Biochemist: Which surface does this nanobody cover on its target, a CopG family transcriptional regulator from Burkholderiaceae?

The target sequence is MTKKSDDQVQAEINALTELLPHLPQRARQAVDAAIEVLRDDLSSDAIHEKFEEGTEEFEDALTAFLWRNGVAGSDALSAWYRELM

The starting nanobody is QLQLVESGGGLVQAGGSLRLSCTASGRLYLMGWFRQGPGKEREFVASIFWRLGITYYADSVKGRFTISRDNAKNTLYLQMNSLKSEDTAVYYCAKGYYFDFDTGRIDLSKKIVWGKGTRVTVSS

Folding the sequences together gives this model.
Amino acid sequence: MTKKSDDQVQAEINALTELLPHLPQRARQAVDAAIEVLRDDLSSDAIHEKFEEGTEEFEDALTAFLWRNGVAGSDALSAWYRELM
Amino acid sequence: QLQLVESGGGLVQAGGSLRLSCTASGRLYLMGWFRQGPGKEREFVASIFWRLGITYYADSVKGRFTISRDNAKNTLYLQMNSLKSEDTAVYYCAKGYYFDFDTGRIDLSKKIVWGKGTRVTVSS
């Protein structure tokens, strides 16, 4: 498992931020959760403290966490983007 | 309260195949299989992130076992091929909540919901 570089993470945050004004509210909430995880480098424990287990928002946060930490690859992130749309 | 219900265990000859099922209720996000052999500690076999389909396997089963799920039936599967006598164990379905990225496993130090287990015996 290879953690993403700070440059890779910042590029993803920028891309997600550019999407925000064009998204419906549910997709916007998902992107906000992902950005928070990436920006603050939240741990698994922090995600469990900030997001309610069993919600879609929690799973969105977890997706960002898995990508950041090299557990999820580009294919998983692309699938996540498609579900937002 | 619904629980995790495993099925598909039994007696099989070495080199054979077996498919385990685990039917669950509610929303799922981190699911896995563990096993406990005679006189051994419970050990990780495989896990899947339900929504994204990302899988992870113990080295001892990699290439022989496949974890999968059917979202419509809320059912987790473990396809076990090329079975060996050391695969003999009680297999447990697990609903996990924390992922330990250092080990690639469901975090056993945190909350887990366990099934009752299904017995697999591999004979020579």

Structural biologist: A largely helical surface with adjoining loops, mixing acidic and hydrophobic residues. All structures and outcomes here are computed, not measured. Numbering runs sequentially along each chain, without an antibody scheme.

Biochemist: How does Trp50Thr + Ile54Lys compare with the start?

Structural biologist: It ranks better and becomes the best design so far. Neither residue at 50 makes steady contact, and Lys54 only grazes the target, where isoleucine lay against Ala72 and Ala76. The benefit may be indirect, as binder Tyr29 gains hydrogen bonds to target Glu59 and Thr63.

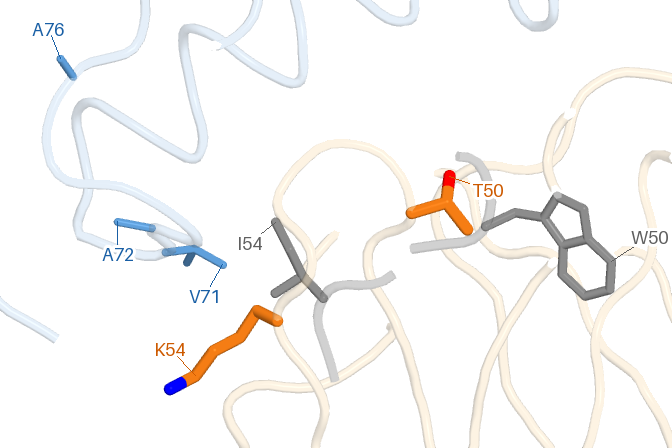
Trp50Thr + Ile54Lys near target Val71, Ala72 and Ala76, with old side chains gray, new ones orange and target residues blue. Only one of the repeated predictions is pictured each time, with dashes for its possible hydrogen bonds; only those that persist from model to model count as bonds in the text.

Biochemist: Building on that, what about Arg51Gln + Leu52Asn + Gly104Glu?

Structural biologist: This candidate ranks far worse, with no reliable binding geometry. It gives up Arg51's salt bridges to target Glu59 and Asp60, though any of the three mutations could be responsible.

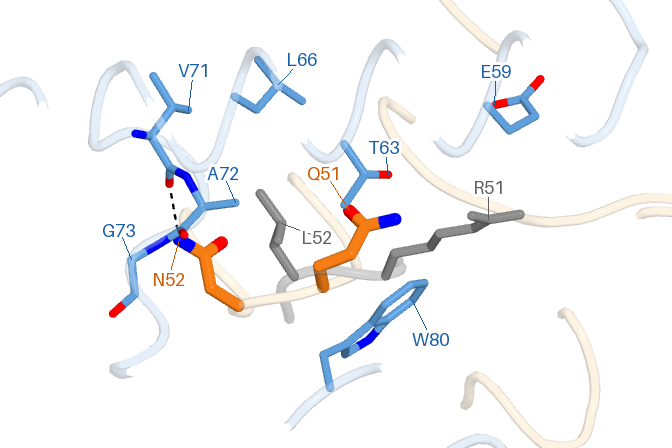
Arg51Gln + Leu52Asn near target Glu59, Ala72 and Trp80.

Biochemist: And Tyr98Ser + Phe99Leu + Lys111Phe?

Structural biologist: It is a poorer predicted binder. The nanobody shifts, losing Tyr98's contact with target His48, Phe99's hydrophobic contacts and Lys111's salt bridge to target Glu53. The replacements make almost no contact.

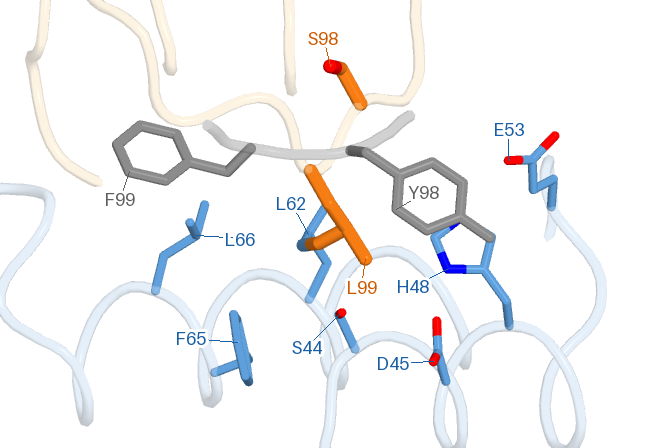
Tyr98Ser + Phe99Leu near target His48, Leu62 and Leu66.

Biochemist: What does Tyr97Val do?

Structural biologist: It is predicted to destabilize the complex greatly, leaving the placement uncertain. Tyr97 rests against target Glu53 and Phe58, its backbone hydrogen-bonded to His48. Short, branched valine probably lacks the ring's reach.

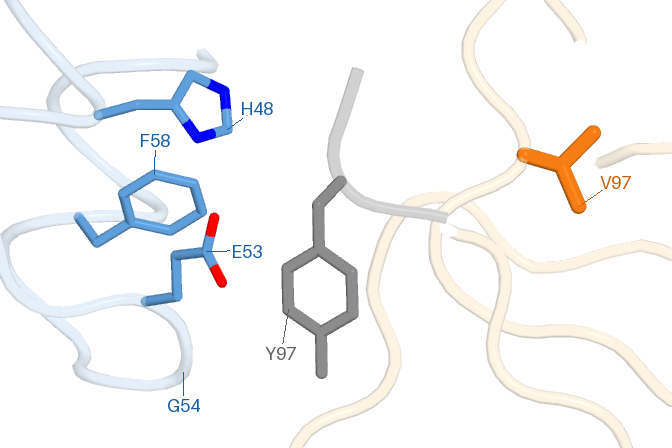
Tyr97Val laid onto the earlier pose, near target His48, Glu53 and Phe58.

Biochemist: How about Lys54Ser + Phe101Asp + Leu108Glu?

Structural biologist: That comes out behind in the prediction, without a dependable pose. Phe101 sits among target Met1, Phe65, Asn69 and Val71, a mostly nonpolar patch where aspartate would plausibly pay to shed water. Its effect isn't isolated, however.

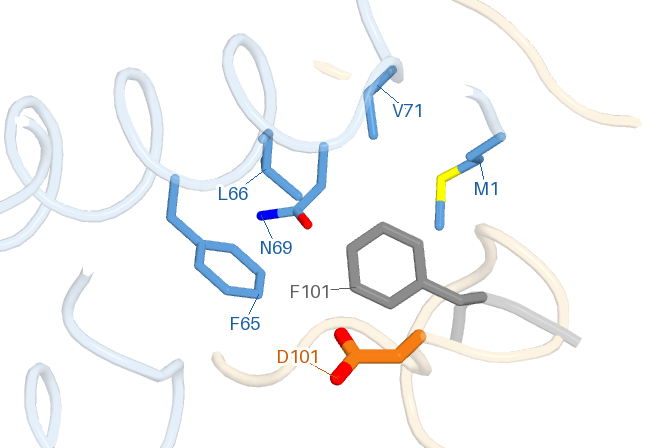
Phe101Asp near target Met1, Phe65, Asn69 and Val71.

Biochemist: What happens with Tyr98Asn?

Structural biologist: It is predicted to stabilize the complex and is carried forward. Asparagine only brushes target His48 and Glu53, so local contacts don't explain the gain. Elsewhere, binder Arg27 gains salt bridges to target Glu56 and Asp60, perhaps outweighing the hydrogen bonds that binder Tyr29 loses.

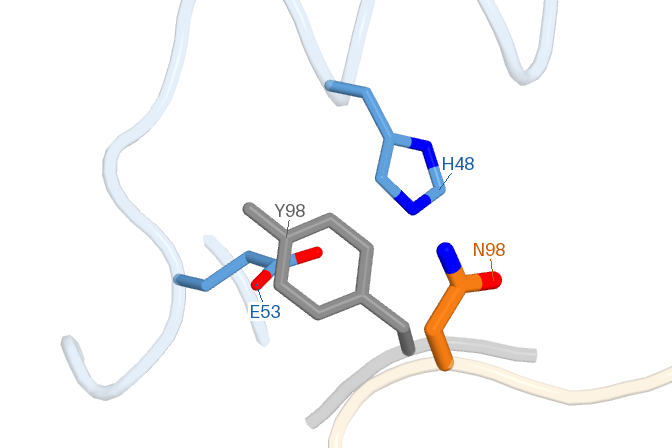
Tyr98Asn near target His48 and Glu53, with the old binder laid onto the new pose.

Biochemist: And Gly53Gln + Lys54Trp?

Structural biologist: A much weaker binder is expected, and no clear pose emerges. Gly53 and Lys54 lie beside the target loop carrying Val71 and Gly73, which may lack room for two larger residues.

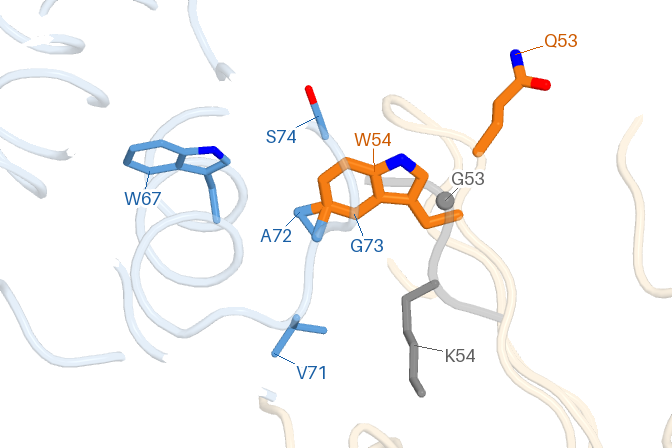
Gly53Gln + Lys54Trp near target Val71, Ala72 and Gly73.

Biochemist: What about Phe49Ser + Leu52Asp + Phe101Asp?

Structural biologist: It ranks far worse and cannot be placed reliably. All three original side chains touch target Leu66, so polar or charged replacements probably strip away hydrophobic packing. The acidic target may also repel the aspartates.

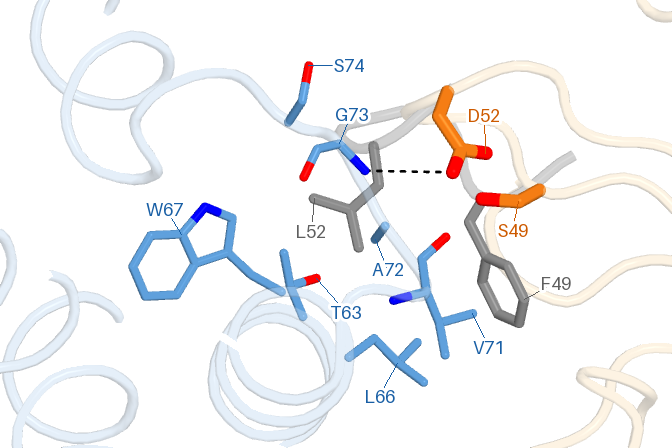
Phe49Ser + Leu52Asp near target Leu66, Trp67 and Val71.

Biochemist: How does Lys54Tyr + Tyr97Gln fare?

Structural biologist: It falls far behind in the prediction, with its geometry unresolved. Beforehand, Lys54 touches target Val71, and Tyr97 meets target Gly54 and Glu59. Losing that ring may hurt again, but the partner mutation clouds the inference.

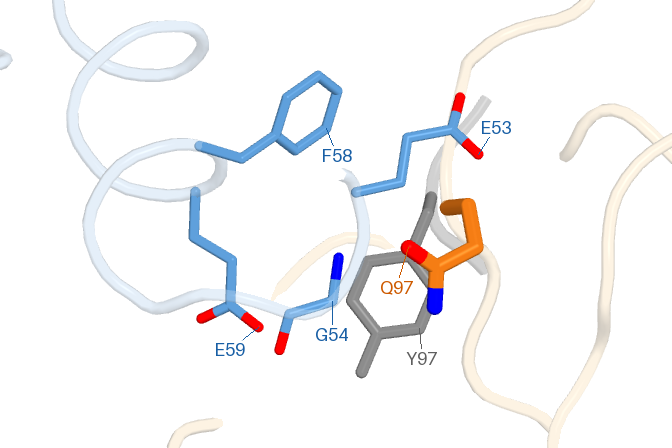
Tyr97Gln laid onto the earlier pose, near target Gly54, Phe58 and Glu59.

Biochemist: And Tyr29Ser + Phe49Tyr + Asn98Tyr?

Structural biologist: This is a better predicted binder, so all three stay. Where Tyr29 leaned on target Glu59, Ser29 hydrogen-bonds to it through its own backbone and also bonds to target Thr63. The ring at 49 moves from target Leu66 to Val71, and Tyr98 regains target His48. Since this reverses an earlier gain, context may matter at 98.

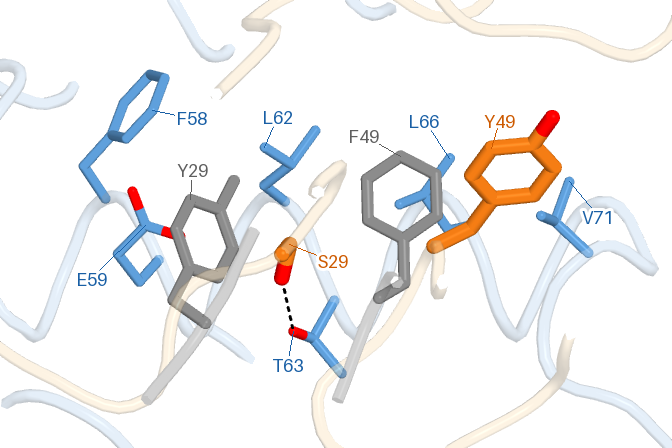
Tyr29Ser + Phe49Tyr near target Glu59, Thr63, Leu66 and Val71.

Biochemist: What comes of Tyr98Phe + Phe99Met?

Structural biologist: It ranks far worse, lacking a trustworthy pose. It removes both a hydroxyl near target His48 and the ring covering target Met1, Leu66 and Val71. Either loss could matter.

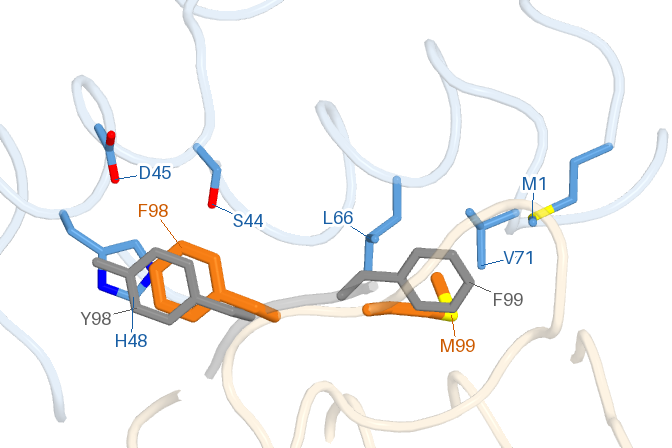
Tyr98Phe + Phe99Met laid onto the earlier pose, near target His48, Leu66 and Val71.

Biochemist: And Leu52Thr?

Structural biologist: It is predicted to destabilize the complex considerably. Leucine lies against target Trp67 and Trp80, whereas threonine turns to target Ala72 and Ser74, hydrogen-bonding to the former's backbone. That bond apparently cannot repay the lost hydrophobic contact.

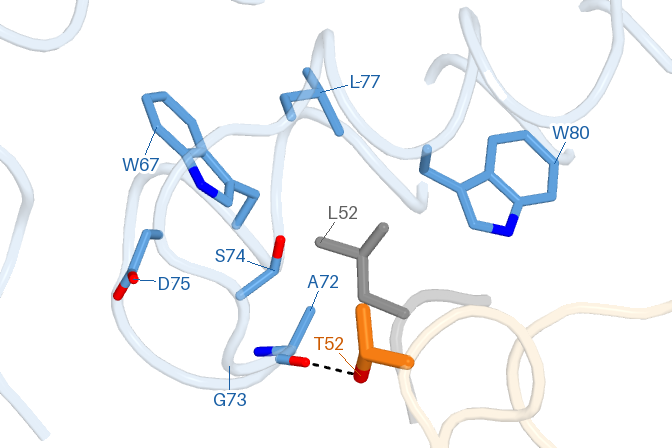
Leu52Thr near target Trp67, Ala72, Ser74 and Trp80.

Biochemist: What about Tyr98Phe alone?

Structural biologist: It is a far poorer predicted binder, with no settled placement. Only the hydroxyl differs, suggesting that polarity matters here, although tyrosine's packing against target His48 doesn't explain so large an effect.

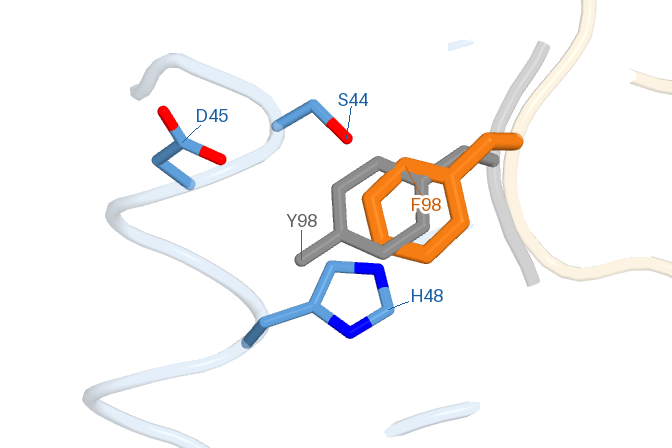
Tyr98Phe laid onto the earlier pose, near target Ser44, Asp45 and His48.

Biochemist: How does Tyr56Ile + Lys111Asn do?

Structural biologist: It comes out far behind in the prediction, and its pose is doubtful. Isoleucine cannot supply Tyr56's hydrogen bond to the target's Val71 backbone, nor asparagine Lys111's salt bridge to target Glu53. Their costs can't be separated.

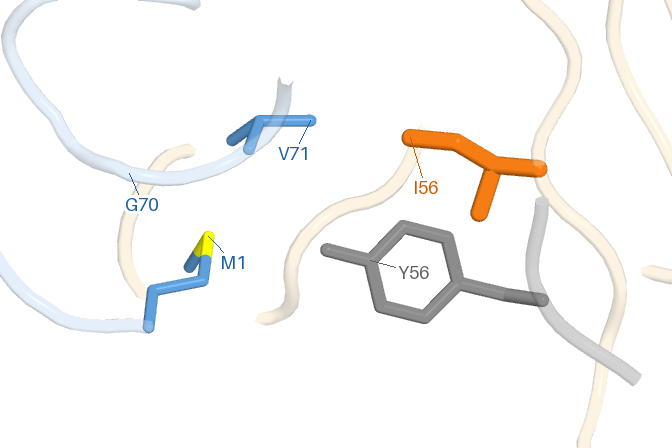
Tyr56Ile near target Met1, Gly70 and Val71.

Biochemist: And Ser29Asn + Lys54Ile?

Structural biologist: That candidate is expected to be a much weaker binder. Asn29 only skims target Glu59, losing serine's hydrogen bonds, while position 54 trades target Ala72 for Ala76. Serine may simply fit closer to the helix.

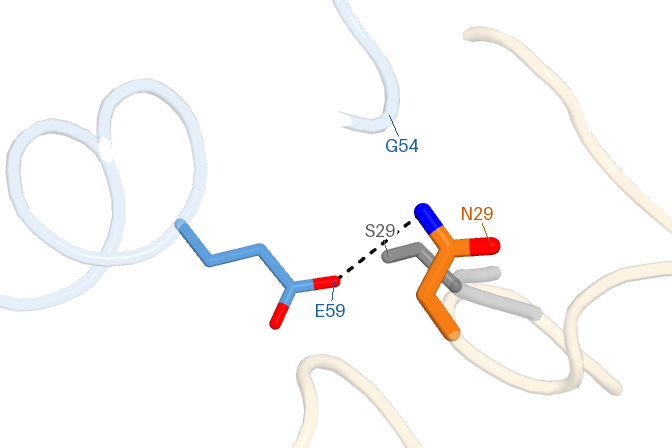
Ser29Asn near target Gly54 and Glu59, with the old binder laid onto the new pose.

Biochemist: What does Phe99Ala do?

Structural biologist: It ranks far worse, and no convincing arrangement appears. A methyl group presumably cannot span target Met1, Leu66 and Val71 as the ring does.

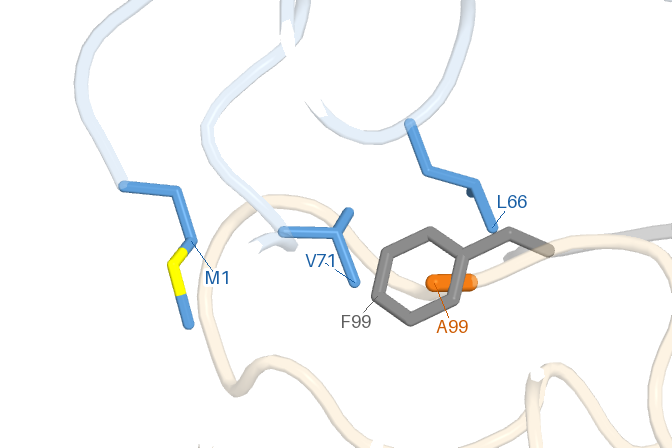
Phe99Ala near target Met1, Leu66 and Val71.

Biochemist: How about Leu28Thr + Thr50Trp?

Structural biologist: The prediction puts it far behind. Leu28 touches target Glu59, and Thr50 by now nestles against target Leu66 and Ala72. Neither replacement keeps a steady contact, and tryptophan may be too bulky.

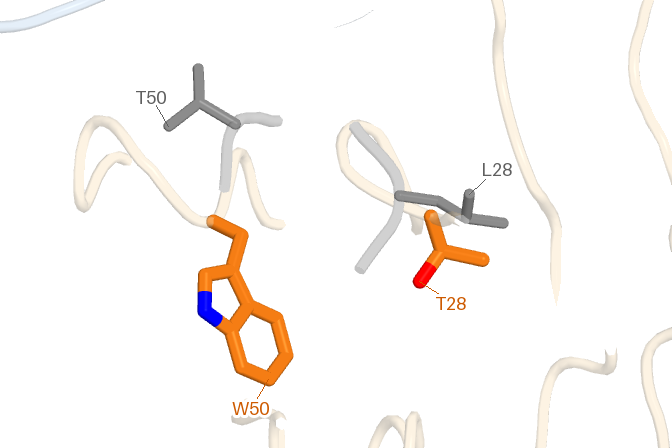
Leu28Thr + Thr50Trp, with the old binder laid onto the new pose.

Biochemist: And Arg51Gln + Tyr98Trp?

Structural biologist: It comes out ahead in the prediction, and both are kept. Gln51 exchanges a salt bridge with target Asp60 for a hydrogen bond to Thr63, still touching Trp80. Trp98 spreads across target Ser44, Asp45 and His48, hydrogen-bonding to the histidine that tyrosine only rested against. Either mutation could drive the gain.

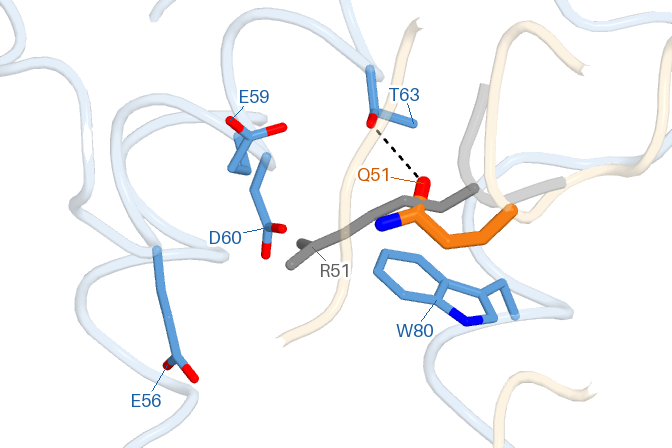
Arg51Gln near target Asp60, Thr63 and Trp80.

Biochemist: Which design is best overall?

Structural biologist: That one, which ranks far better than the start and has a confidently predicted interface. It carries Tyr29Ser + Phe49Tyr + Trp50Thr + Arg51Gln + Ile54Lys + Tyr98Trp.

Its sequence is QLQLVESGGGLVQAGGSLRLSCTASGRLSLMGWFRQGPGKEREFVASIYTQLGKTYYADSVKGRFTISRDNAKNTLYLQMNSLKSEDTAVYYCAKGYWFDFDTGRIDLSKKIVWGKGTRVTVSS

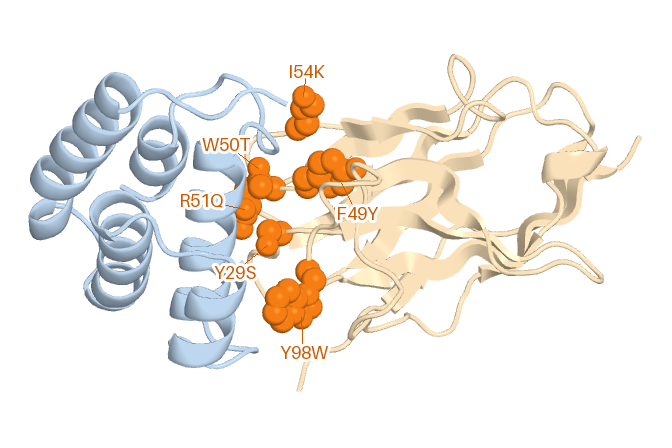
The final complex, target pale blue and binder pale orange, with side chains that differ from the start as orange spheres.

Biochemist: So what does this target want from a binder?

Structural biologist: The predictions favor hydrophobic packing bordered by polar contacts. Single mutations make the clearest case for binder Leu52 against target Trp67 and Trp80, Phe99 over target Met1, Leu66 and Val71, and Tyr97 beside target Glu53 and Phe58. Position 98, facing target His48, seems to prefer a side chain that can hydrogen-bond, such as tryptophan, tyrosine or asparagine, although serine appears in a losing combination.

Combined mutations suggest, less firmly, small hydroxyl-bearing residues at binder positions 29 and 50 and an aromatic ring at 101. Binder Arg27, Lys95 and Lys111 pair with the target's acidic residues, while position 51 can do without a charge.

The predictions argue against shrinking the rings at 97 and 99, putting phenylalanine at 98 or making 52 polar, and more tentatively against aspartate at 101 or extra bulk at 53 and 54.